Interviewer: We have a nanobody and its target, a DUF4286 domain-containing protein from Bergeyella zoohelcum.

Target: MAILSVSFHATPEKIEDWKVYLQGSVMPWAKNFCGEKRVLLSEIETEVVAEGKNYNLLLFFDNATLRNHFFDEKIALLIKDITATFGNEVMVFPSKLNQI

Starting design: QVQLVQSGGGLVQAGGSLRLSCAASVRTFSDYSFGWYRQAPGKQRELVADISSKGRIVYADSGKGRFTISRDNAKNTVYLQMNRLKPEDTAVYYCHALSLLRSIKLAWGQGTQVTVSS

Backbone model:
Amino acid sequence: MAILSVSFHATPEKIEDWKVYLQGSVMPWAKNFCGEKRVLLSEIETEVVAEGKNYNLLLFFDNATLRNHFFDEKIALLIKDITATFGNEVMVFPSKLNQI
Amino acid sequence: QVQLVQSGGGLVQAGGSLRLSCAASVRTFSDYSFGWYRQAPGKQRELVADISSKGRIVYADSGKGRFTISRDNAKNTVYLQMNRLKPEDTAVYYCHALSLLRSIKLAWGQGTQVTVSS
């Protein structure tokens, strides 16, 4: 089991547009590739009142070969599309995770 | 929008081979990654193989060593060669197209039945 964690920060001005993009565009293809039950989307809870909201997309893969393919061939392009669509109003922070 | 038209499939005896084809109606075929997915009755749709826009390939374990994904950019077509077919490979097979340039664009083919008799 290999894991990819992708965190997002969206500013207040783009939260609604970001939610539409995420649920309508990102979630469908992530679920197709990984499997419906292998994708968890969460809003990150914070105790500090800050502008905007943070989200985490947790993706589970049968093996590291599948995860690394998804990262190298899909996530890099996704980040470019998010930047082109939202500029600096949505920031993306991917991490490869290995269970220890 | 991308339209995907599948061909191939059908009934085959165990140990046999089939080649699935997926023709894409797009001007920017080389920008797309493609995948083959399958759905057996009562099961969730699952990845079989993926080929990126750069030609990088990954296989799910179910068909690894028996299935080959390929793309022909001149013909705007993606293929799945399936060898040494087993009854467990019986499913509806779907091709899927994804582009992440400028916007996320997705499409599914109409599906083709593959039935492997014992």
């Amino acid at each position: 089991m290999a894991i990819l964690s992708v965190s997002f920060h969206a500013t207040p001005e783009k939260i609604e547009d970001w939610k539409v993009y995420l649920q309508g565009s990102v979630m469908p293809w992530a679920k197709n590739f990984c499997g419906e039950k292998r994708v968890l989307l969460s809003e990150i809870e914070t105790e500090v009142v800050a502008e905007g909201k943070n989200y985490n997309l947790l993706l589970f893969f049968d093996n590291a070969t599948l995860r690394n393919h998804f990262f190298d061939e899909k996530i890099a392009l996704l980040i470019k599309d998010i930047t082109a669509t939202f500029g600096n109003e949505v920031m993306v922070f991917p991490s490869k995770l290995n269970q220890i | 929008q991308v339209q995907l038209v599948q061909s191939g499939g059908g009934l085959v005896q165990a140990g046999g081979s089939l080649r699935l084809s997926c023709a894409a109606s797009v001007r920017t075929f080389s920008d797309y990654s493609f995948g083959w997915y399958r759905q057996a009755p009562g099961k969730q749709r699952e990845l079989v193989a993926d080929i990126s826009s750069k030609g990088r390939i990954v296989y799910a374990d179910s068909g690894k060593g028996r299935f080959t994904i390929s793309r022909d950019n001149a013909k705007n077509t993606v293929y799945l060669q399936m060898n040494r077919l087993k009854p467990e490979d019986t499913a509806v097979y779907y091709c899927h197209a994804l582009s992440l340039l400028r916007s996320i664009k997705l499409a599914w083919g109409q599906g083709t039945q593959v039935t492997v008799s014992s």

How does the nanobody sit?

Designer: Against a largely helical surface. Numbering each chain sequentially, its CDR2 loop meets target Thr65, Leu66, His69, Glu73 and Lys74, while CDR3 lies across target Trp29 and reaches Asp81. Framework residues cover target Asn32 and Phe33. All structures and outcomes here are computed, not measured.

Interviewer: How would D50Y+V58F+I104V change engagement with the target?

Designer: It is predicted to weaken it greatly. In CDR2, Asp50 forms a salt bridge with target Lys74, and Val58 rests against target Thr65, Leu66 and His69. CDR3's Ile104 covers the target's Tyr21 to Trp29 patch. The variant has no reliable pose; the new rings may crowd the interface, but the mutations can't be separated.

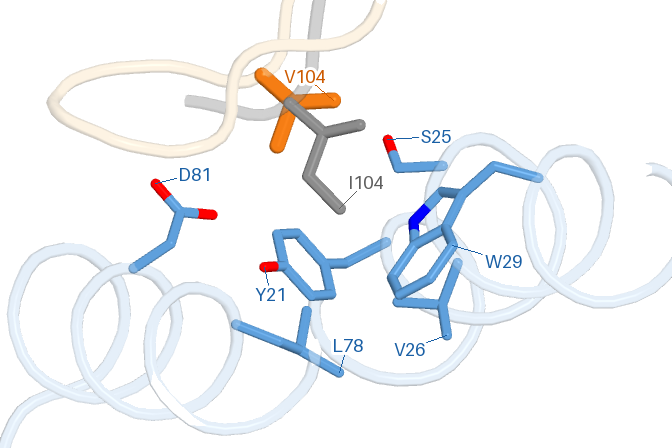
I104V overlaid on the starting pose near target Tyr21 and Trp29, with the old side chain gray, the new one orange and target residues blue. Only one of the repeated predictions is pictured each time, with dashes for its possible hydrogen bonds; the discussion ignores those that don't recur across predictions.

Interviewer: Is S52G expected to increase affinity?

Designer: No, a large decrease is expected. Ser52 in CDR2 hydrogen-bonds to target Glu73, and with glycine no dependable pose emerges. Losing the hydroxyl and loosening the loop could both contribute.

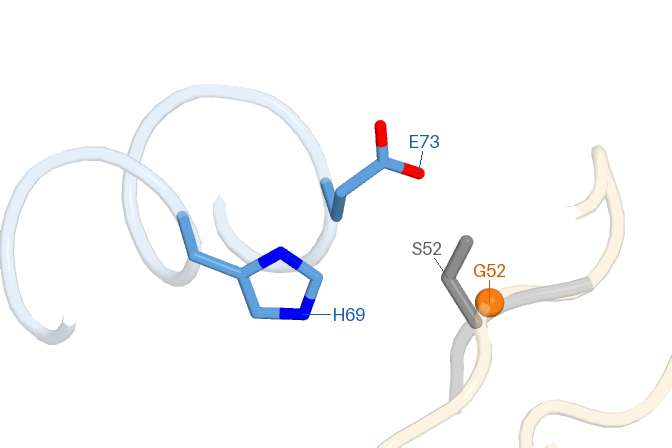
S52G beside target His69 and Glu73.

Interviewer: Does R102E help or hurt?

Designer: It hurts predicted binding. CDR3's Arg102 only grazes target Asp81, and glutamate makes no lasting contact. Binder Leu98 and Leu100 also leave target Lys74, so a negative charge near Asp81 may displace the loop.

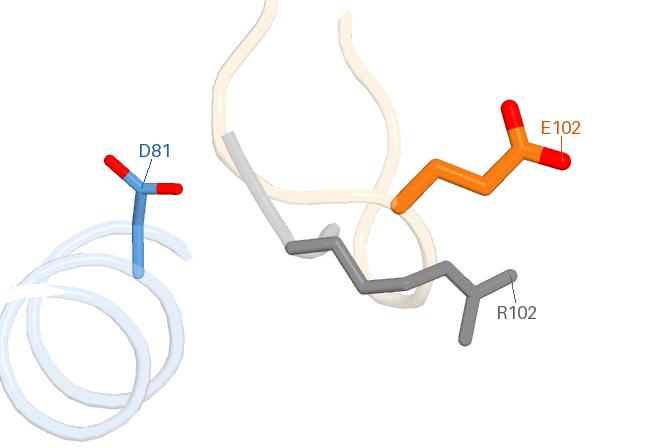
R102E near target Asp81.

Interviewer: Is R56Q+Y59R+I104L worth pursuing?

Designer: No, modelled binding is far worse. In CDR2, Gln56 touches target Glu73 without arginine's salt bridge, while position 59 still only skims target Leu66. Leu104 trades target Tyr21 for Leu78, and binder Leu98 and Leu100 lose target Lys74.

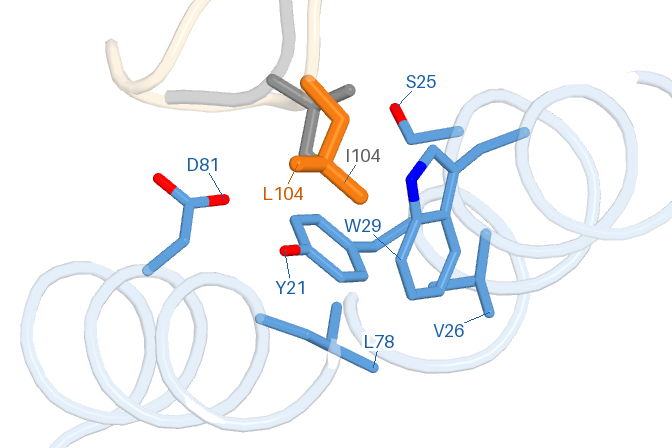
I104L among target Tyr21, Trp29 and Leu78.

Interviewer: How would R56L alter engagement?

Designer: It weakens it in the prediction. Leucine still lies against target Glu73 but cannot pair with its charge. A greasy side chain is probably a poor neighbour for that carboxylate.

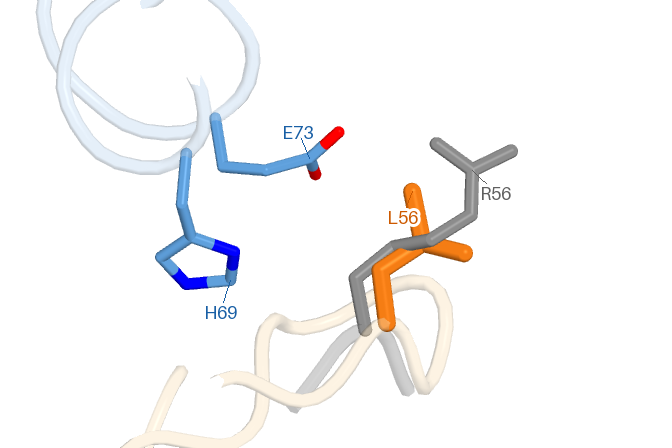
R56L beside target His69 and Glu73.

Interviewer: Should R56Y+H96Y+I104L raise affinity?

Designer: No, a steep drop is expected. Tyrosines replace Arg56, a partner of target Glu73, and CDR3's His96, which brushes target Asn32, while residue 104 changes shape. The binder can't be placed confidently, so the cause stays open.

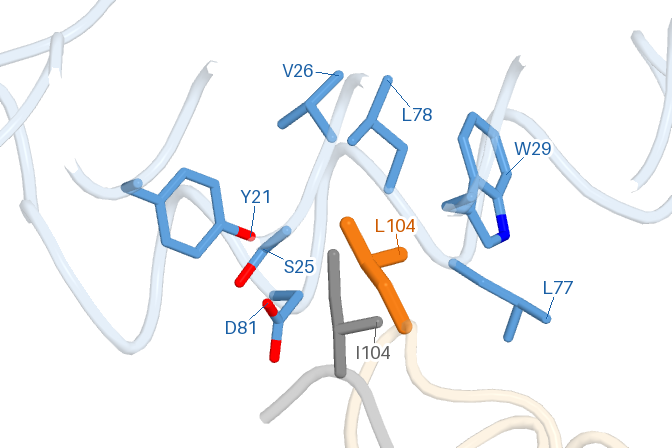
I104L near target Tyr21, Ser25 and Trp29.

Interviewer: Does V58K help or hurt?

Designer: It hurts predicted binding badly. Valine fits against target Thr65, Leu66 and His69, whereas lysine leaves no trustworthy pose. I infer that this spot wants a compact, nonpolar side chain.

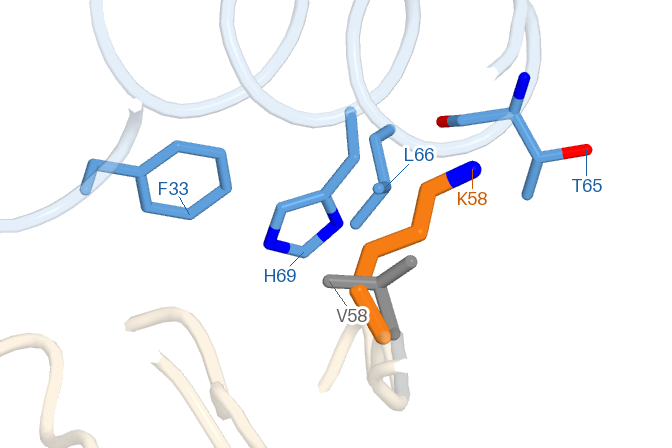
V58K overlaid on the starting pose near target Thr65, Leu66 and His69.

Interviewer: Is R56G+S103N worth taking further?

Designer: Not for binding, which is predicted to stay about level. Gly56 gives up the salt bridge to target Glu73. CDR3's Asn103 keeps serine's backbone hydrogen bond to target Asp81, and binder Arg102 adds another, possibly offsetting the loss.

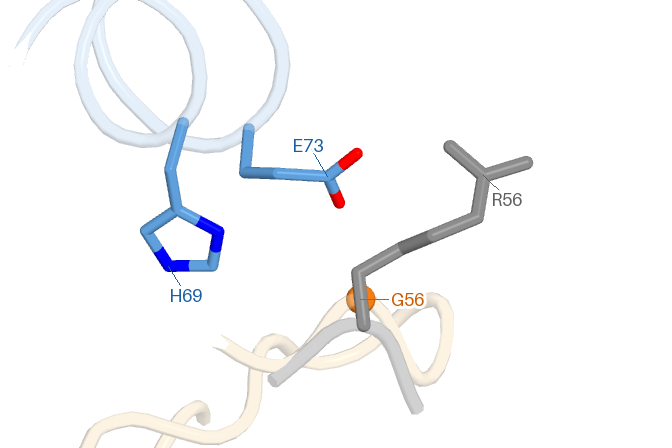
R56G beside target His69 and Glu73.

Interviewer: What would D50G+V58P+R102S do to engagement?

Designer: Weaken it sharply, by prediction. Glycine removes Asp50's bonds to target His69 and Lys74, proline constrains the backbone at 58, and serine removes the charge near target Asp81. With no credible pose, I can't apportion the damage.

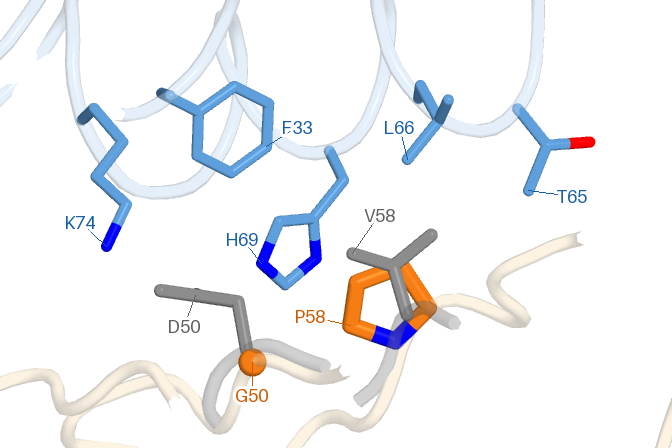
V58P and D50G overlaid on the starting pose near target Phe33, His69 and Lys74.

Interviewer: Is D50T+V58A+I104H expected to increase affinity?

Designer: No, a large fall is expected, and the pose is uncertain. Threonine cannot form a salt bridge with target Lys74, alanine offers target Leu66 less surface, and histidine brings polarity toward target Trp29. Any of these could contribute.

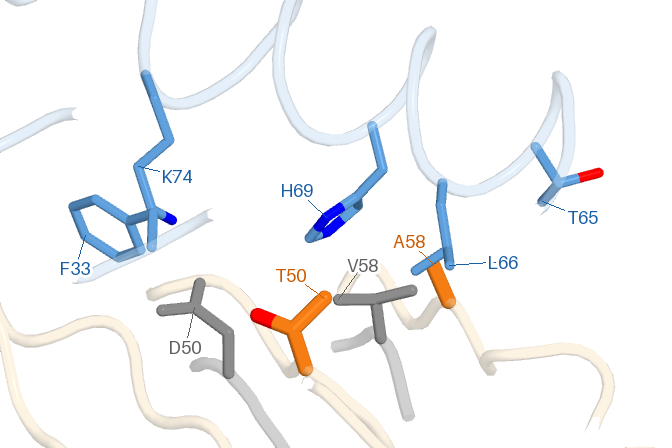
V58A and D50T near target Leu66, His69 and Lys74.

Interviewer: Does Y59F+S103H+I104Y help or hurt?

Designer: It hurts considerably in the model. Phe59 stays marginal, His103 loses the backbone bond to target Asp81, and Tyr104 keeps target Ser25 and Trp29 but loses Tyr21 and Val26. Binder Tyr37 gains a hydrogen bond to target Asn32 but leaves Phe33. The bulkier CDR3 may sit differently.

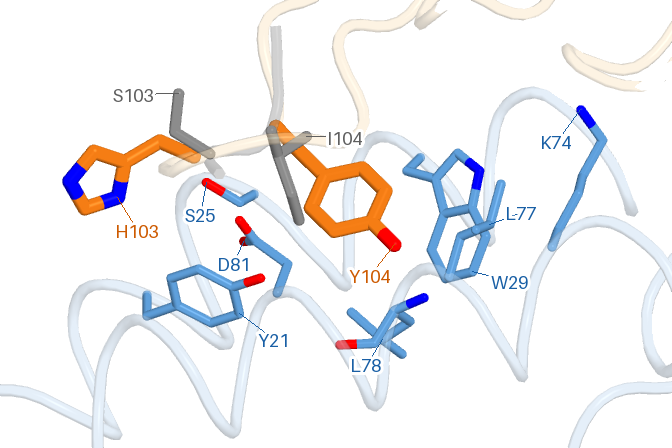
I104Y and S103H near target Ser25, Trp29 and Asp81.

Interviewer: Is K54R+R56N+I104L worth pursuing?

Designer: Not for binding; the prediction is roughly unchanged. CDR2's Lys54 hardly reaches target Glu73, but arginine forms a salt bridge with it and a hydrogen bond to the backbone of target Asp72. Asn56 swaps its predecessor's bridge for a hydrogen bond to Glu73. Leu104 retains only target Ser25, so gains and losses may cancel.

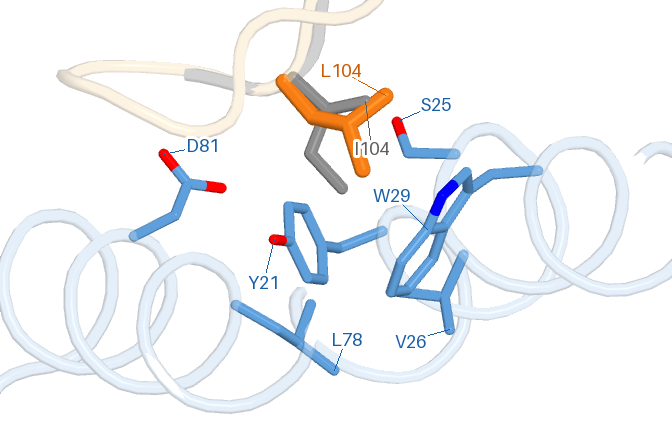
I104L near target Ser25 and Trp29.

Interviewer: How would S33Y+D50T+Y59K affect engagement?

Designer: It is predicted to weaken it severely. CDR1's Ser33 and CDR2's Asp50 both bond to target Lys74, and both are replaced, along with peripheral Tyr59. No convincing pose remains, plausibly because that lysine loses its partners.

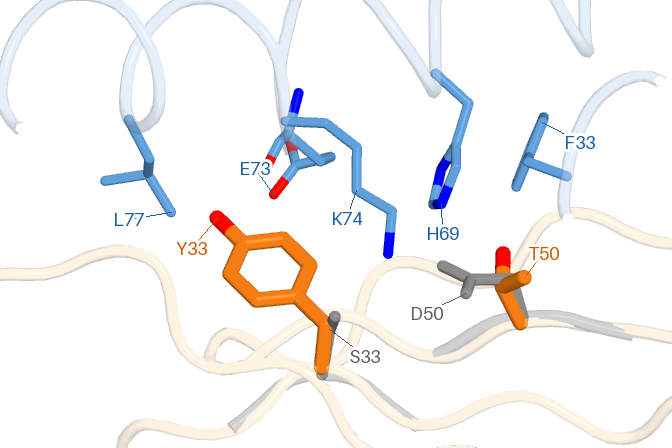
D50T and S33Y overlaid on the starting pose near target His69 and Lys74.

Interviewer: Would I104L alone increase affinity?

Designer: No, a decrease is expected. Leucine keeps target Ser25 and Trp29 but loses Tyr21 and Val26, and binder Leu98 and Leu100 slip off target Lys74. The isomers are similarly hydrophobic, so isoleucine's branching near the backbone probably fits better. This also suggests that the CDR2 mutations compensated in K54R+R56N+I104L.

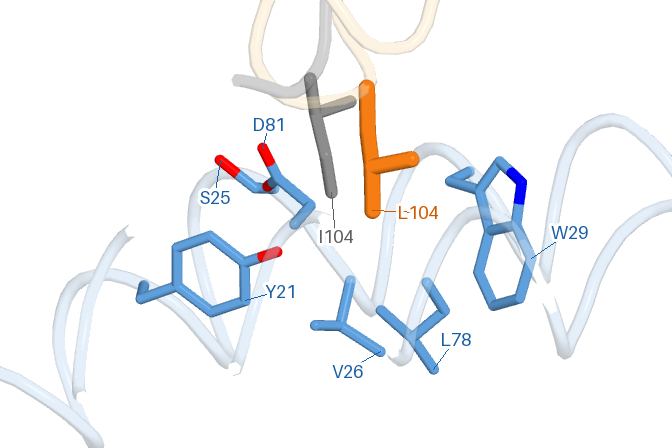
I104L among target Tyr21, Ser25, Val26 and Trp29.

Interviewer: Does S103G help or hurt?

Designer: It helps predicted binding and replaces the starting design as the running best. Glycine keeps the backbone hydrogen bond to target Asp81, which needs no side chain. Binder Arg56 loses its bridge to target Glu73, though Lys54 now has one, and Leu98 leaves target Lys74. The contacts don't clearly explain the gain; glycine may ease the CDR3 turn.

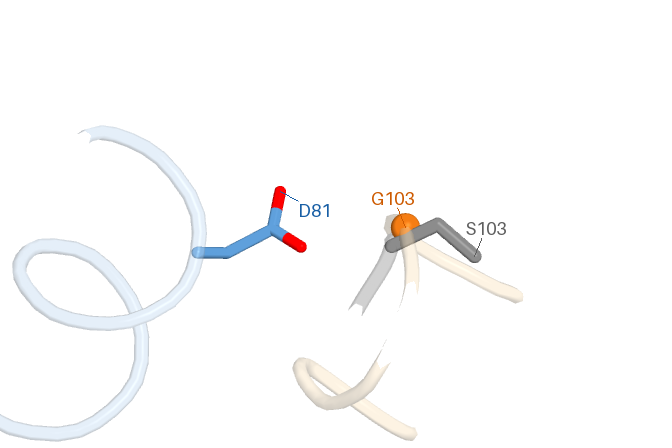
S103G beside target Asp81.

Interviewer: Is adding K54R+R56K worthwhile?

Designer: Yes, it is predicted to bind better and becomes the running best. Position 54 keeps its salt bridge to target Glu73, and position 56 still leans on that residue. Arginine's broad charged group may suit 54, but the contacts are unchanged and neither mutation is isolated.

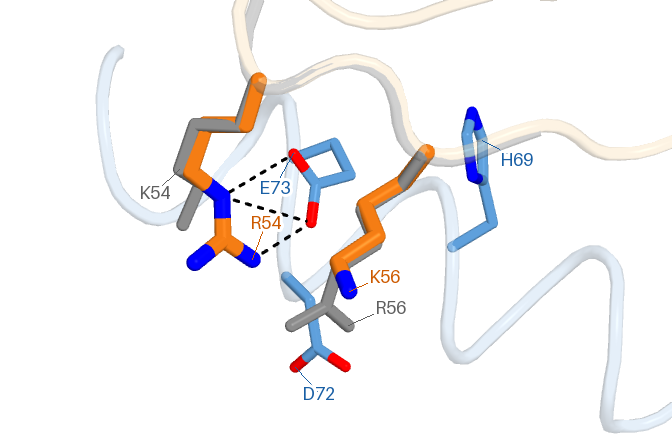
R56K and K54R near target Asp72 and Glu73.

Interviewer: How would K56S+I57T+K105S change engagement?

Designer: It weakens predicted engagement greatly. Ser56 still meets target Glu73, CDR2's Thr57 brushes target His69 as isoleucine does, and CDR3's position 105 has no stable contact either way. Binder Ile104 even gains target Val26, so the contacts don't account for the drop.

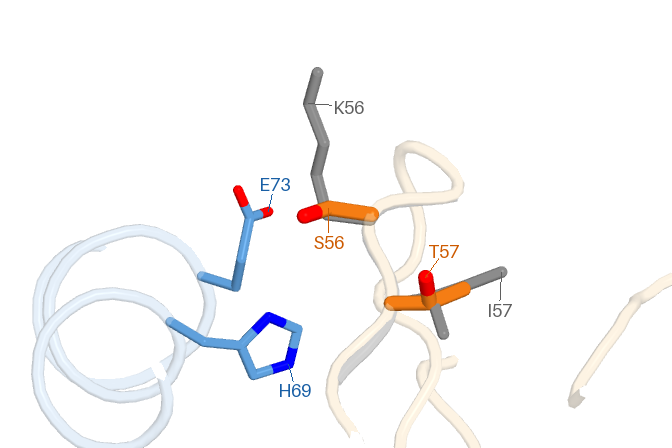
K56S and I57T near target His69 and Glu73.

Interviewer: Is K56S+I57T+L106T expected to increase affinity?

Designer: Yes, an increase is expected, making this the running best. Ser56 and Thr57 behave as before, binder Arg54 now also presses against target Glu73, and CDR3's Thr106 largely gives up leucine's contact with target Trp29. Since the previous round shares both CDR2 mutations, the contrast points to keeping Lys105, introducing Thr106, or both.

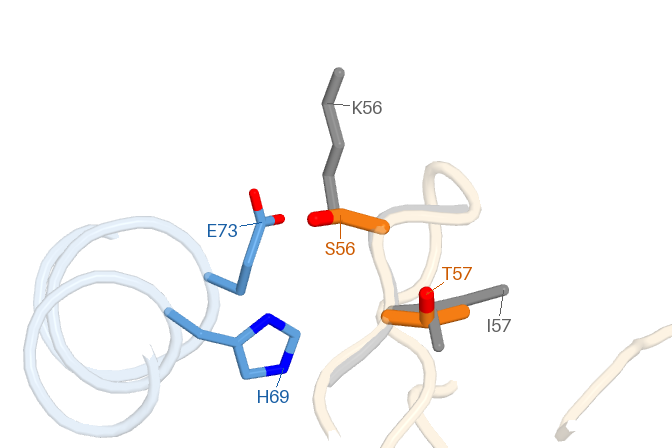
K56S and I57T near target His69 and Glu73.

Interviewer: Which design is best overall?

Designer: That one, carrying K54R+R56S+I57T+S103G+L106T relative to the start. Its predicted binding is far better, and its interface is confidently modelled.

Final design: QVQLVQSGGGLVQAGGSLRLSCAASVRTFSDYSFGWYRQAPGKQRELVADISSRGSTVYADSGKGRFTISRDNAKNTVYLQMNRLKPEDTAVYYCHALSLLRGIKTAWGQGTQVTVSS

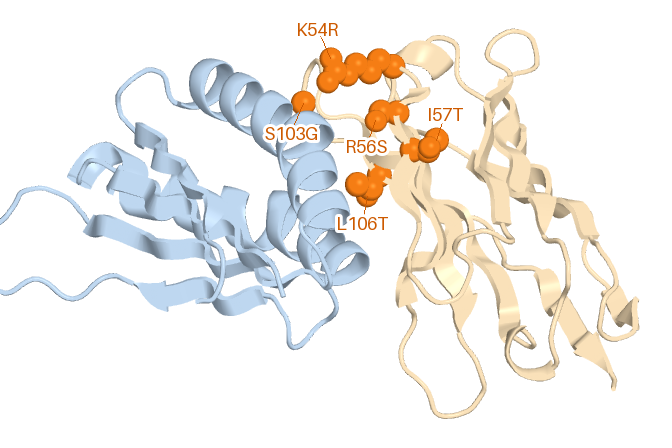
The final complex, with the target pale blue, the binder pale orange and side chains that differ from the start as orange spheres.

Interviewer: What does this target want from a binder?

Designer: The predictions favor small polar partners for its charged helix: binder Ser33 and Asp50 for target Lys74, and Ser52 for target Glu73. Arg54 adds a salt bridge to Glu73, and position 56 can then be a small serine.

They also favor well-fitted nonpolar surfaces: binder Val58 against target Thr65, Leu66 and His69, Leu98 and Leu100 on target Trp29, and Ile104 by target Tyr21 and Ser25. Framework Tyr37, Leu47 and Trp108 cover target Asn32 and Phe33, though they are never varied. Glycine suits binder position 103, whose backbone holds target Asp81.

They argue against glycine at binder position 52, lysine at 58, glutamate at 102, and leucine at 56 or 104. Replacing Asp50 or Lys105 also looks risky, although those changes only appear alongside other mutations.